# Antibody Fv variants against muconolactone delta-isomerase

The target is muconolactone delta-isomerase from Actinomycetes.

Target sequence: MEFLVTMTTHVPDGTPPDTVDDVRAREAAHSRELAEQGHLLRLWRPPLQPGEWRTLGLFAATDAEELERVLASMPLRIWRIDEVTPLSPHPNDPAGHSK

Starting Fv: VH: QVQLVQSGAEVKKPGASVKVSCKASGYTFTLHAMNWMRQAPGQGLEWMGWISQFRDATTYADKFQGRVTFTLDTSISTAYMELSRLRSDDTAVYYCAREAPSDFEVPYLRIWGQGTLVTVSS VL: DVVMTQSPLSLPVTLGQPASISCRSSQSLVNKYGYTGLHWYLQKPGQSPQLLIYEASSRASGVPDRFSGSGSGTDFTLKISRVEAEDVGVYYCMQSLDGRFTFGQGTKLEIK

Computed backbone of the complex, before any changes:
């Protein structure tokens, strides 16, 4: 089952820059692990205003409960609000048809 | 707190090699690229390249290709730069600097070591 | 290779007056995501370089607001609104596109 997740990050005021750097580095490494496991399929950057930190992700998980465990495992989760849209196959999806 | 502490000054003869160490603390060593720069006396900064365990990659500036080697010892959080076949114009202060991560591929150098003077004289 | 050109190379300034340093690149420093790979460093006498401005206009933590960065594409400017004695040193711009870094020649700021 696939999910579109809008991940919006808000770092608390006063957070040390070195702490933010470390969480970003661990997030990048963890995202590669999730991709290898088949949980993270795609990442996109939407149009953003100055100061905004938002990412769109396409995730795969057995159900919403497993997805929540995947999202909670991500280092940025401590500063992130995730908006989840469950997806169903579409009959006109070019990727879903044998041609 | 994040720190980079480099090895002490060295005096070398032409044709020798030098290996400068850069010990890191206060961050996840393997997840940040380490950059090396040098600065000849009275001159500007010159980028030599970087090494990254998480990218599994090393890049050398063209000028140093074939003479410089970067290595890591992750068990002691230490980066090394070795420059071979030294010449008198390799006399410089050598710096390590940790790359700040960027989701947008425009990295910058937030944390610098104190520098290591290497003098090459006959 | 990206060439970075700073001007002036020497900048004598009267204490309390503004200062401006130019950096020009041989190609646009805006990457495919719309972010600018241009950063400014100060090397005070006898010290390691320190980050002042990243991504053209963002001040690093602890940098006074009298420092500002501006510019786009290939032309960039670092401004100091009121020069203080502690601002003496050599200023460098650096580009960071495509995994390779290039410094400008440096601008030596001195109090005259």

Every structure and binding outcome here is predicted by computation, and none has been measured.

## Loops facing the target's arginines

The first variant changes L:Tyr33 to Arg in CDR-L1 and is predicted to bind more weakly than the starting design. (H: and L: mark the sequentially numbered heavy and light chains; target residues have no prefix.) The tyrosine only grazes Arg45. A positive charge placed there may be repelled, but the variant has no reliable modelled pose to confirm this. The starting design remains the incumbent, the best so far.

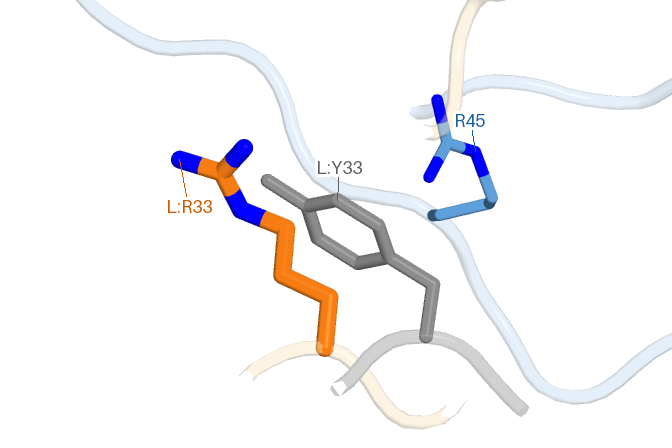
L:Tyr33 to Arg near Arg45, with the old side chain in gray, the new one in orange and the target in blue. These views use one predicted model apiece and draw its polar contacts as dashes; the description keeps to bonds found in a majority of the models.

Changing H:Phe104 to Ile in CDR-H3 together with L:Tyr35 to Asp in CDR-L1 gives a variant expected to be a stronger binder. The phenylalanine rests against Arg45, whereas the isoleucine lies against Arg24. The tyrosine only brushes Arg45 and Leu48, while the aspartate forms a salt bridge with Arg45. H:Phe54 also gains packing against Arg32. The new charge pair is a plausible contributor, though the two effects cannot be separated here. Both mutations are carried forward.

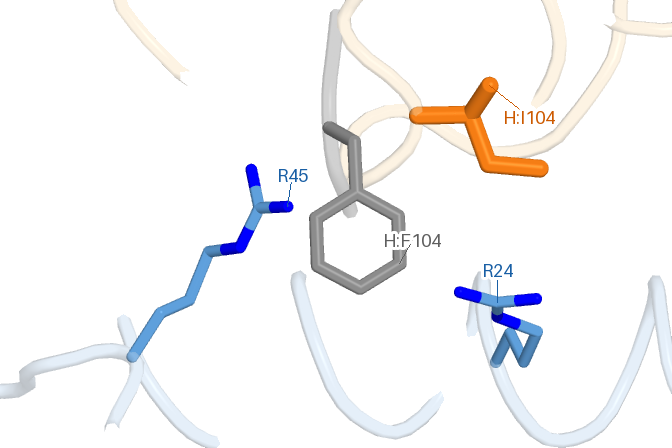
H:Phe104 to Ile, with target Arg24 and Arg45.

Mutating H:Phe54 to Ile in CDR-H2 leaves predicted binding about the same. The ring lies across Ala28, Ala29 and Arg32, and isoleucine retains only the backbone hydrogen bond to Arg32. H:Leu31 also loses Ala29. New contacts with Asp18, a backbone hydrogen bond from H:Val2 and a salt bridge from H:Arg110, may compensate. The incumbent keeps its phenylalanine.

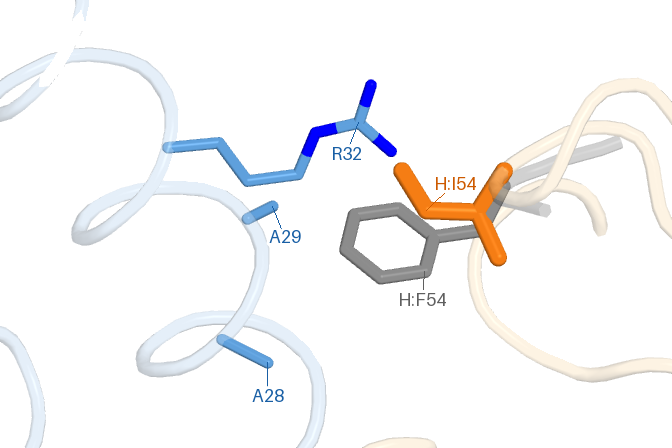
H:Phe54 to Ile, with target Ala28, Ala29 and Arg32.

With H:Ser102 to Asp in CDR-H3, the Fv is predicted to bind more tightly. The serine just reaches Ala28 and the aspartate has no consistent partner, so direct contacts do not explain the gain. Longer-range attraction to the target's arginines is one possibility. This variant becomes the incumbent.

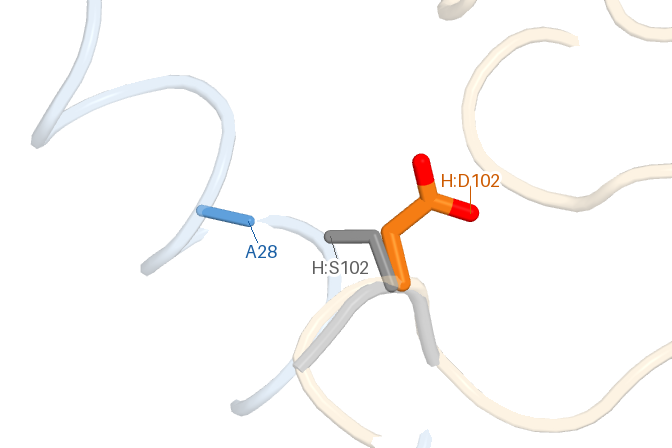
H:Ser102 to Asp, with target Ala28.

The mutation L:Asp35 to Asn is expected to give a weaker binder. The salt bridge with Arg45 dwindles to a glancing contact, and H:Arg110 loses its packing against Pro17. Asparagine is about the size of aspartate but neutral, which suggests that the charge matters here. The aspartate stays.

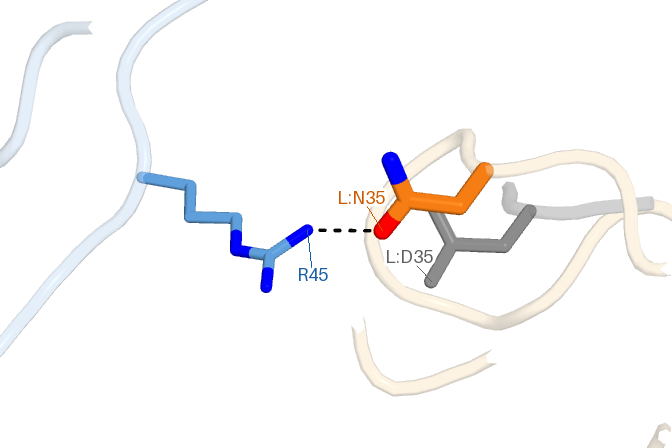
L:Asp35 to Asn, with target Arg45.

## The heavy chain around target Asp21 and Arg24

A variant combining H:Pro101 to Asn and H:Asp103 to Tyr, both in CDR-H3, is predicted to bind far more weakly. In the incumbent, the proline sits against Asp21 and Arg24 on the target helix, and the aspartate forms a salt bridge with Arg24. The variant cannot be placed on the target with confidence, so its contacts are unknown, and neither mutation can be singled out. Both are dropped.

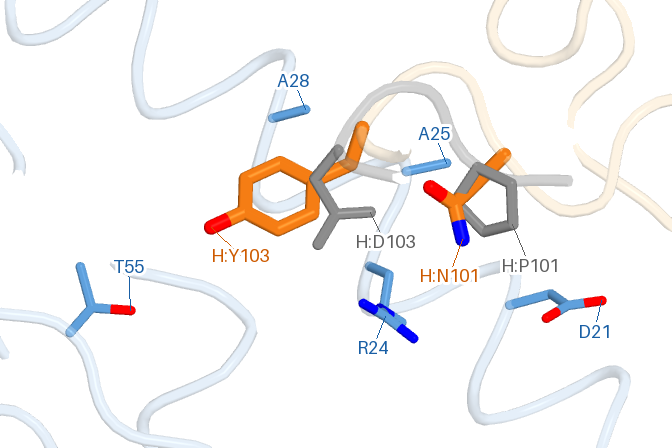
H:Pro101 to Asn and H:Asp103 to Tyr, with target Asp21, Arg24, Ala25, Ala28 and Thr55.

On its own, H:Pro101 to Thr is expected to make a much weaker binder. Threonine still meets Asp21 and Arg24. H:His32 and H:Arg110 even gain packing against Asp21, and H:Thr28 gains a backbone hydrogen bond to Asp22, so the contacts do not account for the loss. Proline restricts the backbone and may hold the loop in a shape that suits the helix. It is retained.

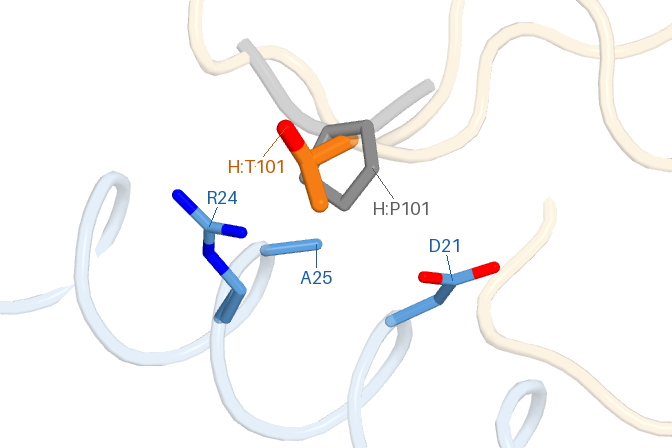
H:Pro101 to Thr, with target Asp21, Arg24 and Ala25.

Changing H:His32 to Phe in CDR-H1 yields a variant predicted to bind far more tightly. The incumbent's histidine lies against Ala25, while phenylalanine covers both Ala25 and Asp21. Alanine's small side chain leaves room on a helix surface, and a larger, less polar ring probably fills it better. The mutation joins the incumbent.

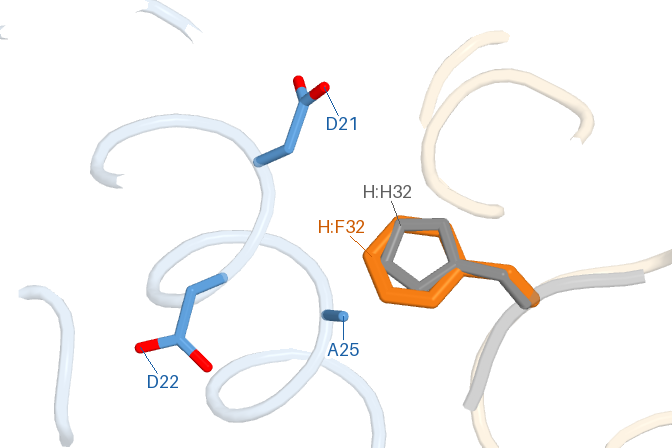
H:His32 to Phe, with target Asp21, Asp22 and Ala25.

A weaker binder is expected from H:Asp103 to Gly. The aspartate's salt bridge with Arg24 disappears, and glycine hardly reaches that residue. The missing charge pair is the likely cause, perhaps along with a more flexible loop. The incumbent is unchanged.

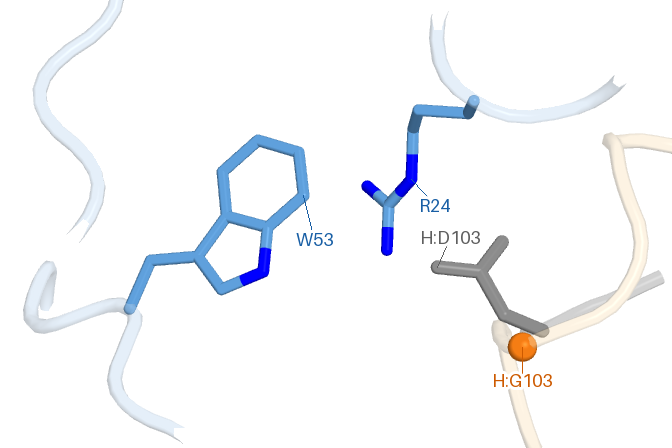
H:Asp103 to Gly, with target Arg24 and Trp53.

With H:Arg98 to Pro at the base of CDR-H3, the Fv is predicted to bind much more weakly. Arginine forms a salt bridge with Asp21, whereas proline makes no lasting target contact. H:Phe54 also loses Ala28 and its backbone hydrogen bond to Arg32, although H:Val2 and H:Thr28 gain hydrogen bonds to Asp18 and Asp22, respectively. Besides removing a charge, proline may distort the base of the loop and shift the Fv. The arginine stays.

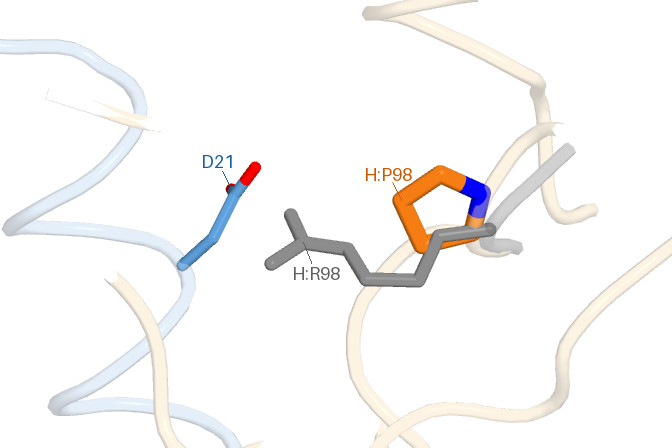
H:Arg98 to Pro, with target Asp21.

## The light-chain margin and CDR-H3

Together, L:Thr36 to Ser in CDR-L1 and L:Ser58 to Asn in CDR-L2 leave expected binding essentially unchanged. Neither position engages the target consistently, before or after, which probably explains why exchanging small polar side chains matters so little. Neither mutation is kept.

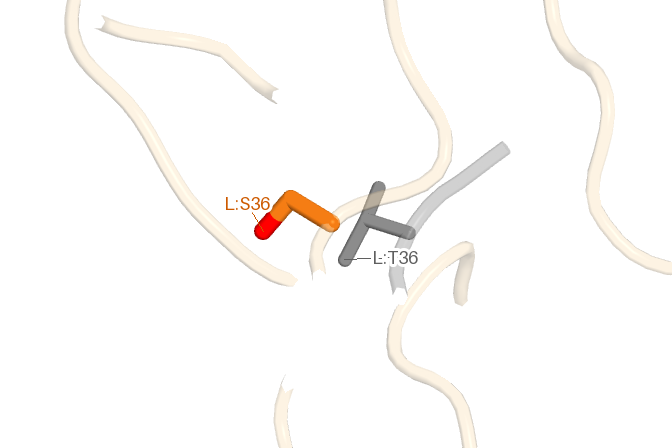
L:Thr36 to Ser, with no target residue near enough to be drawn.

Mutating H:Arg110 to Ser in CDR-H3 is expected to produce a far weaker binder. The arginine leans against Pro17 and forms salt bridges with Asp18 and Asp21, while serine makes only faint contact with Asp21. This acidic end of the helix appears to call for the reach and positive charge that serine lacks. The incumbent stands.

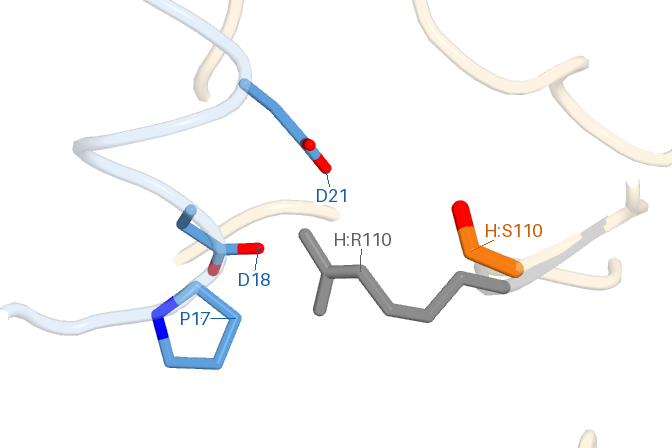
H:Arg110 to Ser, with target Pro17, Asp18 and Asp21.

The variant pairing H:Pro101 to Asn with H:Arg110 to Trp is predicted to bind much more weakly. It replaces both the proline that meets Asp21 and Arg24 and the arginine that pairs with Asp18 and Asp21. Its pose is too uncertain to assign new contacts. The result agrees with the single mutations at these positions, but the loss cannot be divided between them, and both changes are discarded.

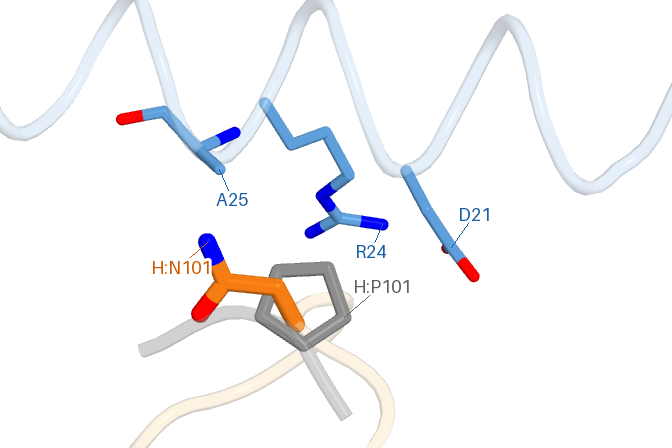
H:Pro101 to Asn, with the variant overlaid on the incumbent's pose beside target Asp21, Arg24 and Ala25.

## The helix at target Arg32 and Arg24

A much weaker binder is expected from H:Phe54 to Asp. The aspartate forms a salt bridge with Arg32, but gives up the backbone hydrogen bond and the ring's packing across Ala28, Ala29 and Arg32. H:Leu31 loses Ala29 as well. Isoleucine sheds the same packing at no clear cost, so the likelier causes are the lost hydrogen bond or the penalty for placing a charge beside nonpolar alanines. The phenylalanine is retained.

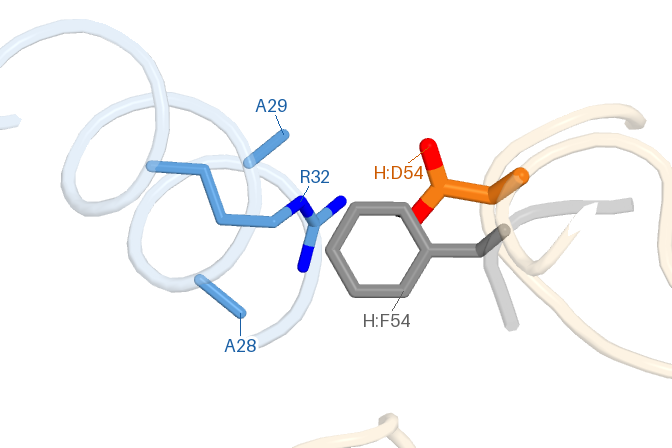
H:Phe54 to Asp, with target Ala28, Ala29 and Arg32.

With H:Arg55 to Lys in CDR-H2 and H:Ile104 to Thr in CDR-H3, the Fv is predicted to bind about as tightly as the incumbent. Lysine skims Arg32, where the arginine has no stable contact. Threonine gives up the isoleucine's contact with Arg24, and H:Leu31 loses Ala29. Neighbors may make up the difference: H:Asp103 adds packing against Arg24, H:Tyr108 hydrogen-bonds to it, and H:Pro101 reaches Ala25. The pair is not carried forward.

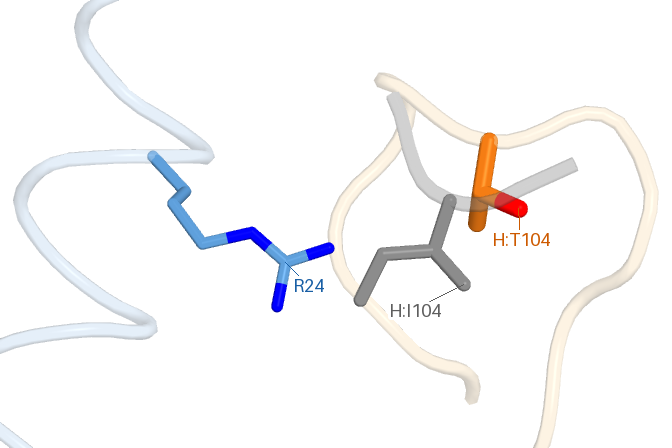
H:Ile104 to Thr, with target Arg24.

Made alone, H:Asp103 to Tyr gives a variant predicted to bind far more weakly. Tyrosine hydrogen-bonds to Arg24 and lies against Arg24 and Ala28, but the salt bridge is gone and H:Ile104 loses its contact with Arg24. Glycine also removes the charge yet costs less, which suggests that the ring's bulk adds a penalty of its own. The aspartate stays.

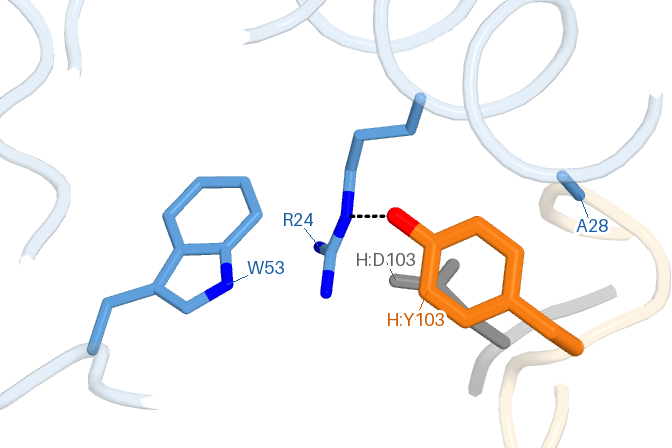
H:Asp103 to Tyr, with target Arg24, Ala28 and Trp53.

## The interface as a whole

The best design overall carries H:His32 to Phe, H:Ser102 to Asp, H:Phe104 to Ile and L:Tyr35 to Asp. It is predicted to bind far more tightly than the starting Fv, and its interface is modelled with confidence.

Final Fv: VH: QVQLVQSGAEVKKPGASVKVSCKASGYTFTLFAMNWMRQAPGQGLEWMGWISQFRDATTYADKFQGRVTFTLDTSISTAYMELSRLRSDDTAVYYCAREAPDDIEVPYLRIWGQGTLVTVSS VL: DVVMTQSPLSLPVTLGQPASISCRSSQSLVNKYGDTGLHWYLQKPGQSPQLLIYEASSRASGVPDRFSGSGSGTDFTLKISRVEAEDVGVYYCMQSLDGRFTFGQGTKLEIK

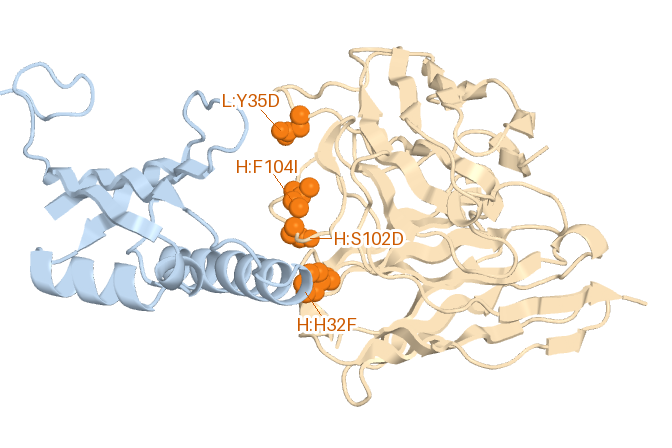
The final complex, with the target in pale blue, the Fv in pale orange and the side chains that differ from the start as orange spheres.

The predictions favor a binder that complements the target's charges. At the acidic end of the helix, that means H:Arg98 facing Asp21 and H:Arg110 facing Asp18 and Asp21. The target's arginines prefer aspartates, with H:Asp103 at Arg24 and L:Asp35 at the loop residue Arg45. H:Asp102 is also favored, despite having no steady partner.

Along the helix, the predictions favor nonpolar side chains: H:Phe32 over Asp21 and Ala25, H:Pro101 against Asp21 and Arg24, and phenylalanine or isoleucine at H:54. H:Leu31 covers Ala25, Arg26 and Ala29, though no variant tests it. Positions H:55, H:104, L:36 and L:58 tolerate the paired mutations tried.

The changes to avoid, as modelled, are removing any of the charge pairs, replacing H:Pro101, and putting proline at H:98, arginine at L:33, aspartate at H:54 or tyrosine at H:103. The last two show that a new salt bridge or hydrogen bond need not repay the interactions it displaces.